The target is a DUF4352 domain-containing protein from Traorella.

Target sequence: MDLIKIRKNKTQLHLLCKDHIPNFAMKNEFQTITFSLKINRLEIHEDEYFGYVIEEGGAFLCIDLTIKNLTGEILSFSRSDFLISYDRDGPFDAEEYFGADNQFNDLLVIQPFESVNGKYVYTISKSAKKIAFKYYESYDDQHMKEYRLRYVISQ

Starting minibinder: SEYGPPLLDADGNVTAVPVPNDDDNATDADVEEILRAIDAFNATGERSREAARRYFDDFMRDFYRRRQ

In silico complex, binder last:
Amino acid sequence: MDLIKIRKNKTQLHLLCKDHIPNFAMKNEFQTITFSLKINRLEIHEDEYFGYVIEEGGAFLCIDLTIKNLTGEILSFSRSDFLISYDRDGPFDAEEYFGADNQFNDLLVIQPFESVNGKYVYTISKSAKKIAFKYYESYDDQHMKEYRLRYVISQ
Amino acid sequence: SEYGPPLLDADGNVTAVPVPNDDDNATDADVEEILRAIDAFNATGERSREAARRYFDDFMRDFYRRRQ
Repeated sequence: MDLIKIRKNKTQLHLLCKDHIPNFAMKNEFQTITFSLKINRLEIHEDEYFGYVIEEGGAFLCIDLTIKNLTGEILSFSRSDFLISYDRDGPFDAEEYFGADNQFNDLLVIQPFESVNGKYVYTISKSAKKIAFKYYESYDDQHMKEYRLRYVISQ
Repeated sequence: SEYGPPLLDADGNVTAVPVPNDDDNATDADVEEILRAIDAFNATGERSREAARRYFDDFMRDFYRRRQ
């Protein structure tokens, strides 16, 4: 791995890192200050999913992922922390827990340095062709960083 | 490799292909070309993660080279 050697102030460091990292780096994972997240699989169900009925024209997008707590403290996430946009719509929260196989509960608690694997379920259009999985990390009162994983999906 | 591999379902079919995080300007034609590549790979009957990764590493390299 080639490291970027930076001699400039903090603002120019940020710009150089953004400009140096190729936009075509297509990833299934990202790492924040406190956790890493990897998407393992996406599945789409167009009819009924574990007894939960889908509105006409909709589909469930099931995202199988692994989250690792990188800290020595307990981390918690709600189903609203990981968002999906599709095509020109969104972002939307994950569906409430309804007992789908390996579905995360509405509140997810991860012990220090532990990894967990599970699914979040989202409702999308059955005609959707693009999705973006998003997470927002807040730094202070006015600043947050967006982490994004983008896909072309086949239905 | 610098490209993330495609995502497969439980049956081994490719269901998602990662694209650049900041590519908000992909045209409908760009998306359709990627969808055709997915259909083409799935039509081969290959169900191996390794084969899918190799196919899409080659495809995406050529695809983005042509866009520049």

All structures and binding outcomes here are predictions from modelled complexes, not measurements.

## Positions 9, 14 and 23

Binder Asp9, Val14 and Asp23 only graze the target. Does mutating Asp9 to Glu, Val14 to Met and Asp23 to Leu lower predicted affinity?

Result: Yes, sharply. The model finds no reliable pose, so contacts cannot explain the loss.

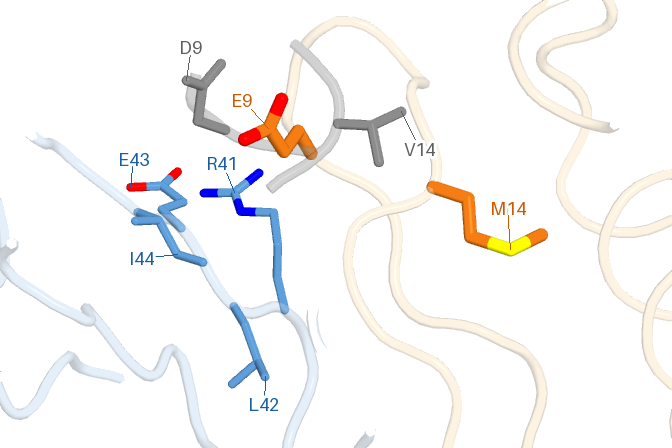
Asp9 to Glu and Val14 to Met near target Arg41 and Glu43, with old side chains gray, new ones orange and target residues blue. The close-ups each come from a single predicted structure, whose polar contacts are dashed; the text counts only contacts that most of the models share.

## Positions 31, 34 and 35

On the binder's first helix, Val31, Ile34 and Leu35 pack against target Val152. Would you expect Val31 to Arg, Ile34 to Trp and Leu35 to Trp to destabilise the complex?

Result: Yes, it is predicted to be far less stable, with no convincing pose. Bulky side chains may crowd this patch, and arginine may repel target Lys129 and Lys130.

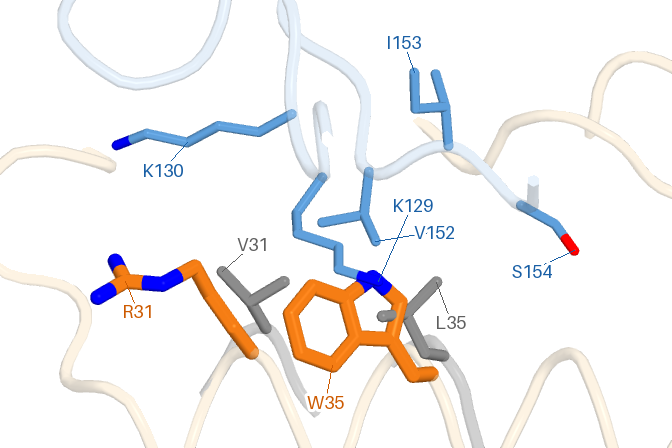
Leu35 to Trp and Val31 to Arg near target Lys129, Lys130 and Val152.

## Positions 15, 18 and 21

Binder Thr15 hydrogen-bonds to target Leu42 and Ser154, Pro18 rests on target Met26 and Tyr151, and Asn21 bonds to target Arg148. Do Thr15 to Val, Pro18 to Asp and Asn21 to Asp help or harm?

Result: They harm predicted binding. Val15 gains target Ile44 and Asp21 pairs with target Arg150, but the Leu42, Met26 and Arg148 contacts go. Charge at position 18 may suit its hydrophobic neighbours poorly, though no mutation is isolated.

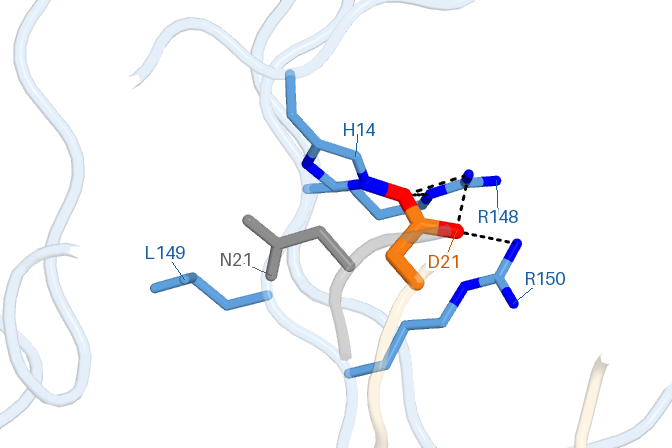
Asn21 to Asp near target Arg148 and Arg150.

## Position 21

Binder Asn21 hydrogen-bonds to target Arg148 from a loop. Does the Asn21 to Pro variant retain less affinity than the template, our running best?

Result: No, predicted affinity is about the same, and the template stays. Proline packs against target Phe24 and Arg148 while its backbone bonds to Arg148 and Arg150, perhaps making the amide dispensable.

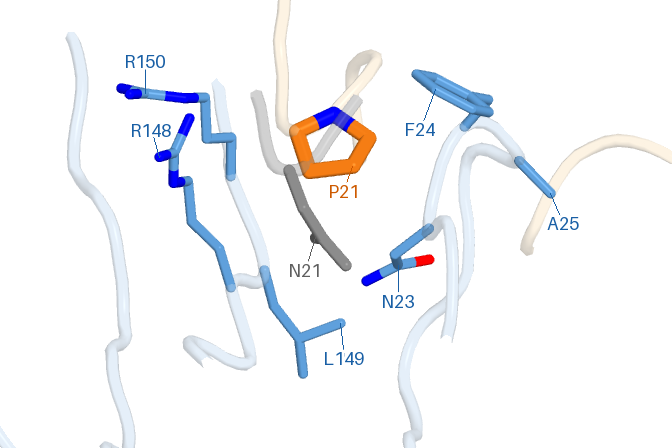
Asn21 to Pro near target Phe24, Arg148 and Arg150.

## Position 20

Binder Pro20, in the same loop, leans on target Met26. Would Pro20 to Arg destabilise the complex?

Result: No, the complex is predicted to be more stable, and this variant becomes the template. Arginine also rests on Met26, so contacts leave the gain unexplained. Removing proline may free the loop to settle.

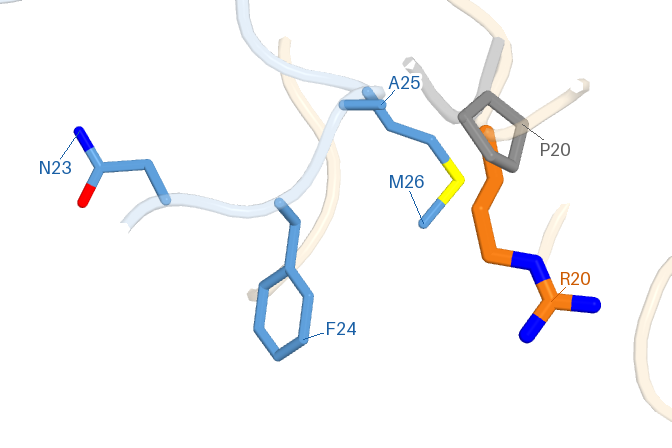
Pro20 to Arg beside target Met26.

## A ring at position 21

Binder Asn21 now bonds through its backbone to target Arg150. Does Asn21 to Tyr help or harm?

Result: Neither, in the prediction, so Asn21 stays. Tyrosine keeps that bond and adds hydrogen bonds to target His20, Glu146 and Arg148. These may merely replace bonds to water.

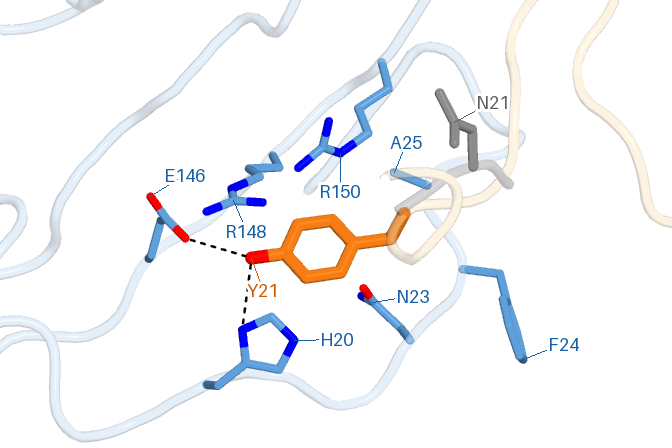
Asn21 to Tyr near target His20, Glu146 and Arg148, with the old binder overlaid on the new pose.

## Position 19

Binder Val19 pairs backbones with target Arg150 and packs against Arg150 and Tyr151. Does Val19 to Ser leave less affinity?

Result: Yes, predicted affinity falls. The backbone bond survives but the packing disappears, suggesting this position needs a larger, nonpolar side chain.

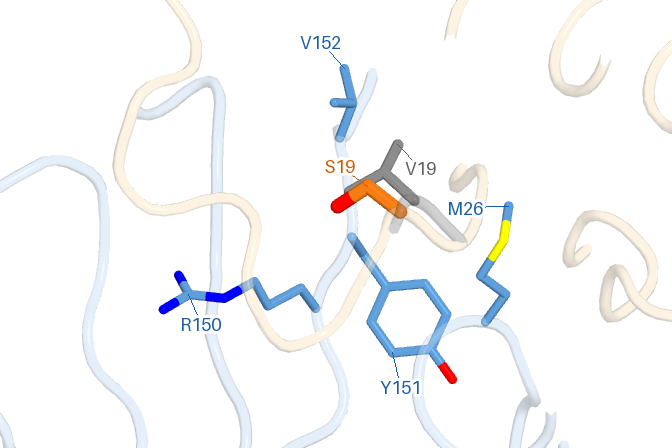
Val19 to Ser near target Arg150 and Tyr151.

## Position 21 beside Arg20

Binder Asn21 still holds target Arg150 through its backbone. With Arg20 in place, would Asn21 to Pro destabilise the complex?

Result: No, predicted stability barely changes, and the template stands. Proline keeps the bond and contacts target Asn23 and Arg148. The backbone seems to matter most here.

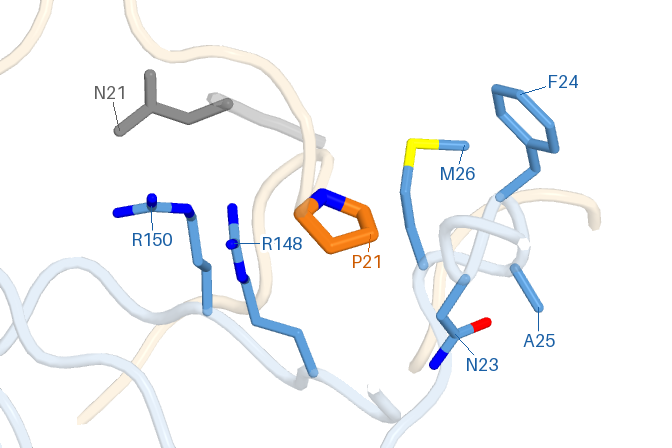
Asn21 to Pro near target Asn23, Arg148 and Arg150, with the old binder overlaid on the new pose.

## Positions 7, 14 and 38

Binder Leu7 nestles among target Asn28, Arg41, Leu42 and Tyr151. Binder Ile38 packs on target Ser154, which Val14 only brushes. Do Leu7 to Gln, Val14 to Leu and Ile38 to Gln help or harm?

Result: They greatly harm predicted binding. Both glutamines bond to the target's backbone, but Gln7 loses Asn28 and Tyr151, and Gln38 stops packing on Ser154. The hydrogen bonds probably fail to repay the lost packing.

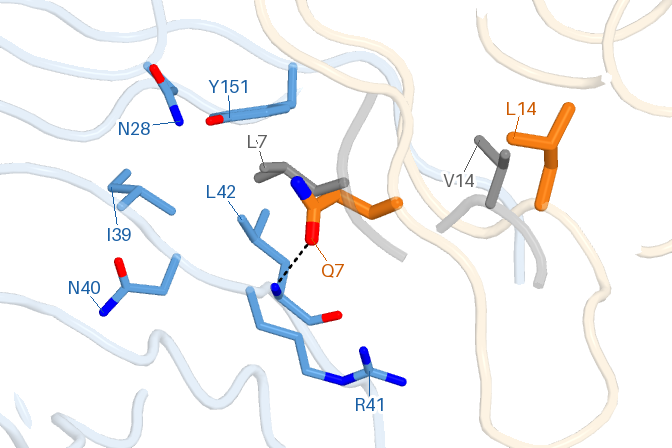
Leu7 to Gln and Val14 to Leu, with target Asn28, Leu42 and Tyr151.

## Positions 13, 15 and 19

Binder Asn13 has no lasting contact, Thr15 bonds to target Leu42 and Ser154, and Val19 packs on target Arg150 and Tyr151. Do Asn13 to Arg, Thr15 to Val and Val19 to Ile lower affinity?

Result: No, predicted affinity rises, and all three enter the template. Val15 trades the Leu42 bond for packing on target Ile44, Ile19 shifts from Tyr151 to target Val152, and Arg13 stays clear. Better hydrophobic packing is plausible, but credit cannot be divided, and Val15 also appeared in an earlier, weaker variant.

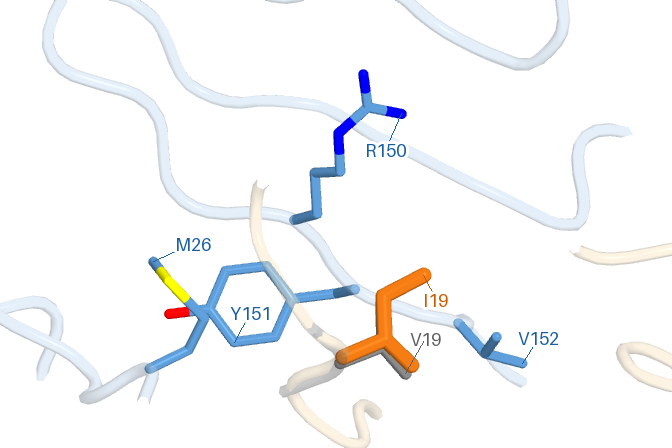
Val19 to Ile near target Arg150, Tyr151 and Val152.

## Position 16

On the binder's strand, Ala16 sits against target Leu42 and Tyr151. Would Ala16 to Tyr destabilise the complex?

Result: Yes, severely, in the prediction. Tyrosine bonds to Leu42's backbone and reaches target Ile153 but loses Tyr151. The ring is probably too large for this spot.

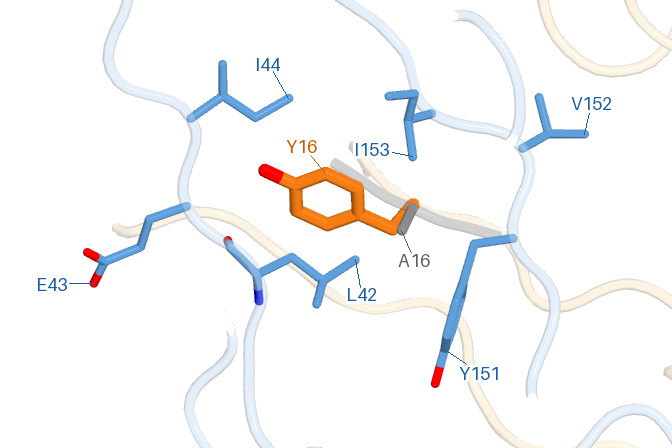
Ala16 to Tyr among target Leu42, Tyr151 and Ile153.

## Positions 8, 9 and 38

Binder Leu8 and Asp9 skim target Arg41 and Leu42, while Ile38 packs on target Ser154. Do Leu8 to Met, Asp9 to Asn and Ile38 to Phe help or harm?

Result: They harm predicted binding. Met8 and Asn9 remain peripheral, and Phe38 spreads onto target Val152 and Ile153. These contacts do not explain the drop.

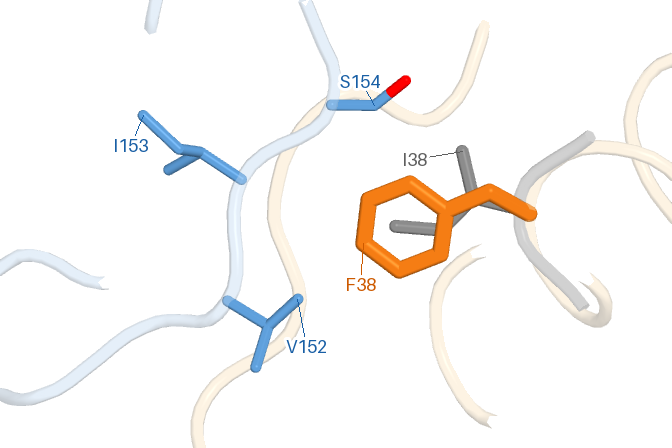
Ile38 to Phe near target Val152, Ile153 and Ser154.

## Position 31

Binder Val31 touches target Lys129, Lys130 and Val152. Does the Val31 to Asp variant retain less affinity?

Result: No, predicted affinity is similar, and Val31 stays. Aspartate forms a salt bridge with Lys130, which may offset the packing lost on the other two.

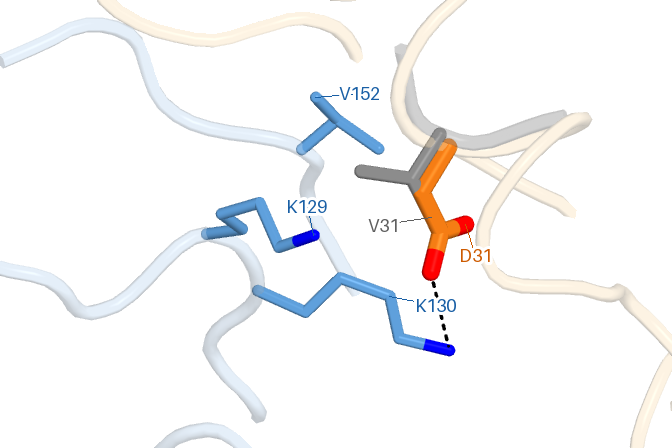
Val31 to Asp near target Lys129, Lys130 and Val152.

## Positions 3, 32 and 34

Binder Tyr3 grazes target Met26, Glu32 forms a salt bridge with target Lys129, and Ile34 packs on target Val152. Would Tyr3 to Phe, Glu32 to Leu and Ile34 to Thr destabilise the complex?

Result: Yes, predicted stability drops. Phe3 packs on Met26 and Thr34 still meets Val152, but the salt bridge is gone. That loss, or the more polar Thr34, could be responsible.

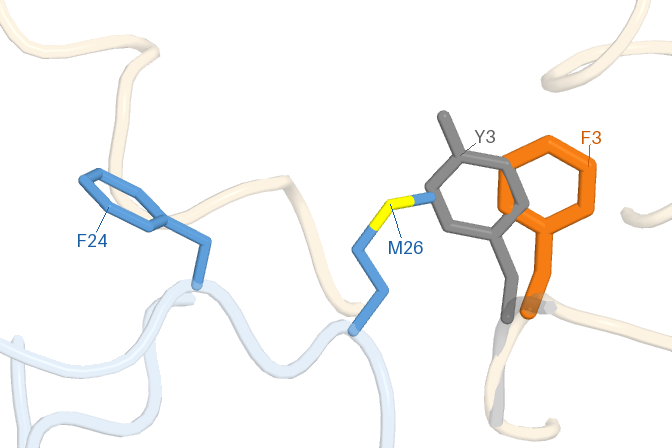
Tyr3 to Phe near target Phe24 and Met26.

## A ring at position 20

Binder Arg20 now only brushes target Met26 and Arg150. Does Arg20 to Tyr help or harm?

Result: Neither, by prediction, so Arg20 remains. Tyrosine lies across target Phe24, Ala25 and Met26, suggesting that extra packing on this loop earns little.

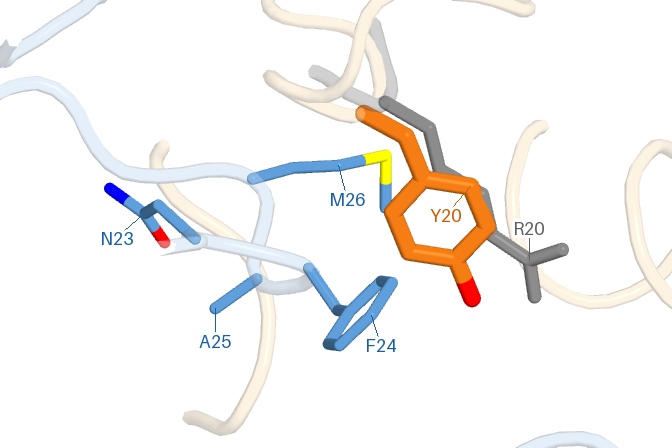
Arg20 to Tyr beside target Phe24, Ala25 and Met26.

## Positions 15, 16 and 24

Binder Val15 packs on target Ile44, Ala16 meets target Leu42 and Tyr151, and Asp24 pairs with target Arg150. Do Val15 to Ile, Ala16 to Ile and Asp24 to Glu lower affinity?

Result: Yes, predicted affinity falls steeply. Ile15 loses Ile44, Ile16 reaches target Ile153, and Glu24 switches to target Arg148. Binder Leu7 also leaves target Asn28 and Tyr151. Crowding at position 16 would fit the tyrosine result, though it is not isolated here.

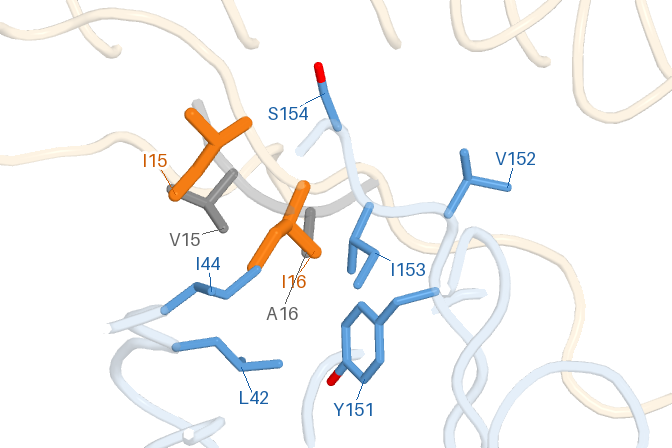
Ala16 to Ile and Val15 to Ile near target Leu42, Ile44 and Tyr151.

## What the predictions favor

The best design carries Asn13 to Arg, Thr15 to Val, Val19 to Ile and Pro20 to Arg, and is predicted to bind far better than the starting one.

Final sequence: SEYGPPLLDADGRVVAVPIRNDDDNATDADVEEILRAIDAFNATGERSREAARRYFDDFMRDFYRRRQ

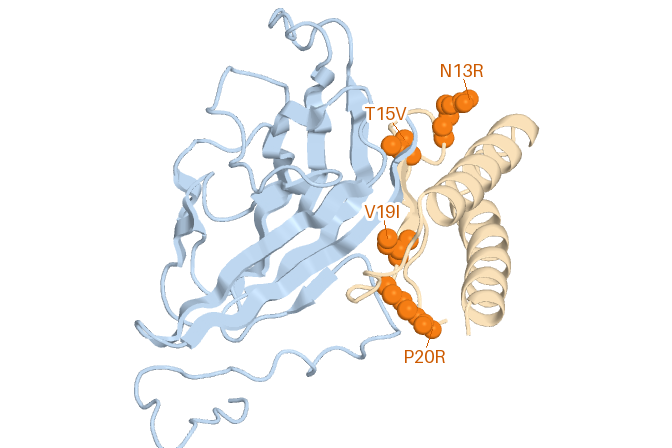
The final complex, with the target pale blue, the binder pale orange and the mutated side chains as orange spheres.

The predictions favor a binder that pairs its backbone at positions 15, 17 and 19 with target Ser154, Val152 and Arg150. Along that stretch, they prefer a small Ala16, a branched hydrophobic residue at 19 and possibly valine at 15. Binder Leu7 covers target Leu42 and Tyr151, while moderately sized nonpolar residues at 31, 34, 35 and 38 cover the region around target Val152 and Ser154. Acidic binder residues at 24 and 32 meet target Arg150 and Lys129.

Binder position 20 does better with arginine than proline, and tyrosine matches arginine. Position 21 tolerates proline or tyrosine, and 31 tolerates aspartate. The clearest things to avoid are a large ring at 16 and serine at 19. Combined mutations also argue, less directly, against bulking up the helix face, putting glutamine at 7 and 38, or removing the charge at 32.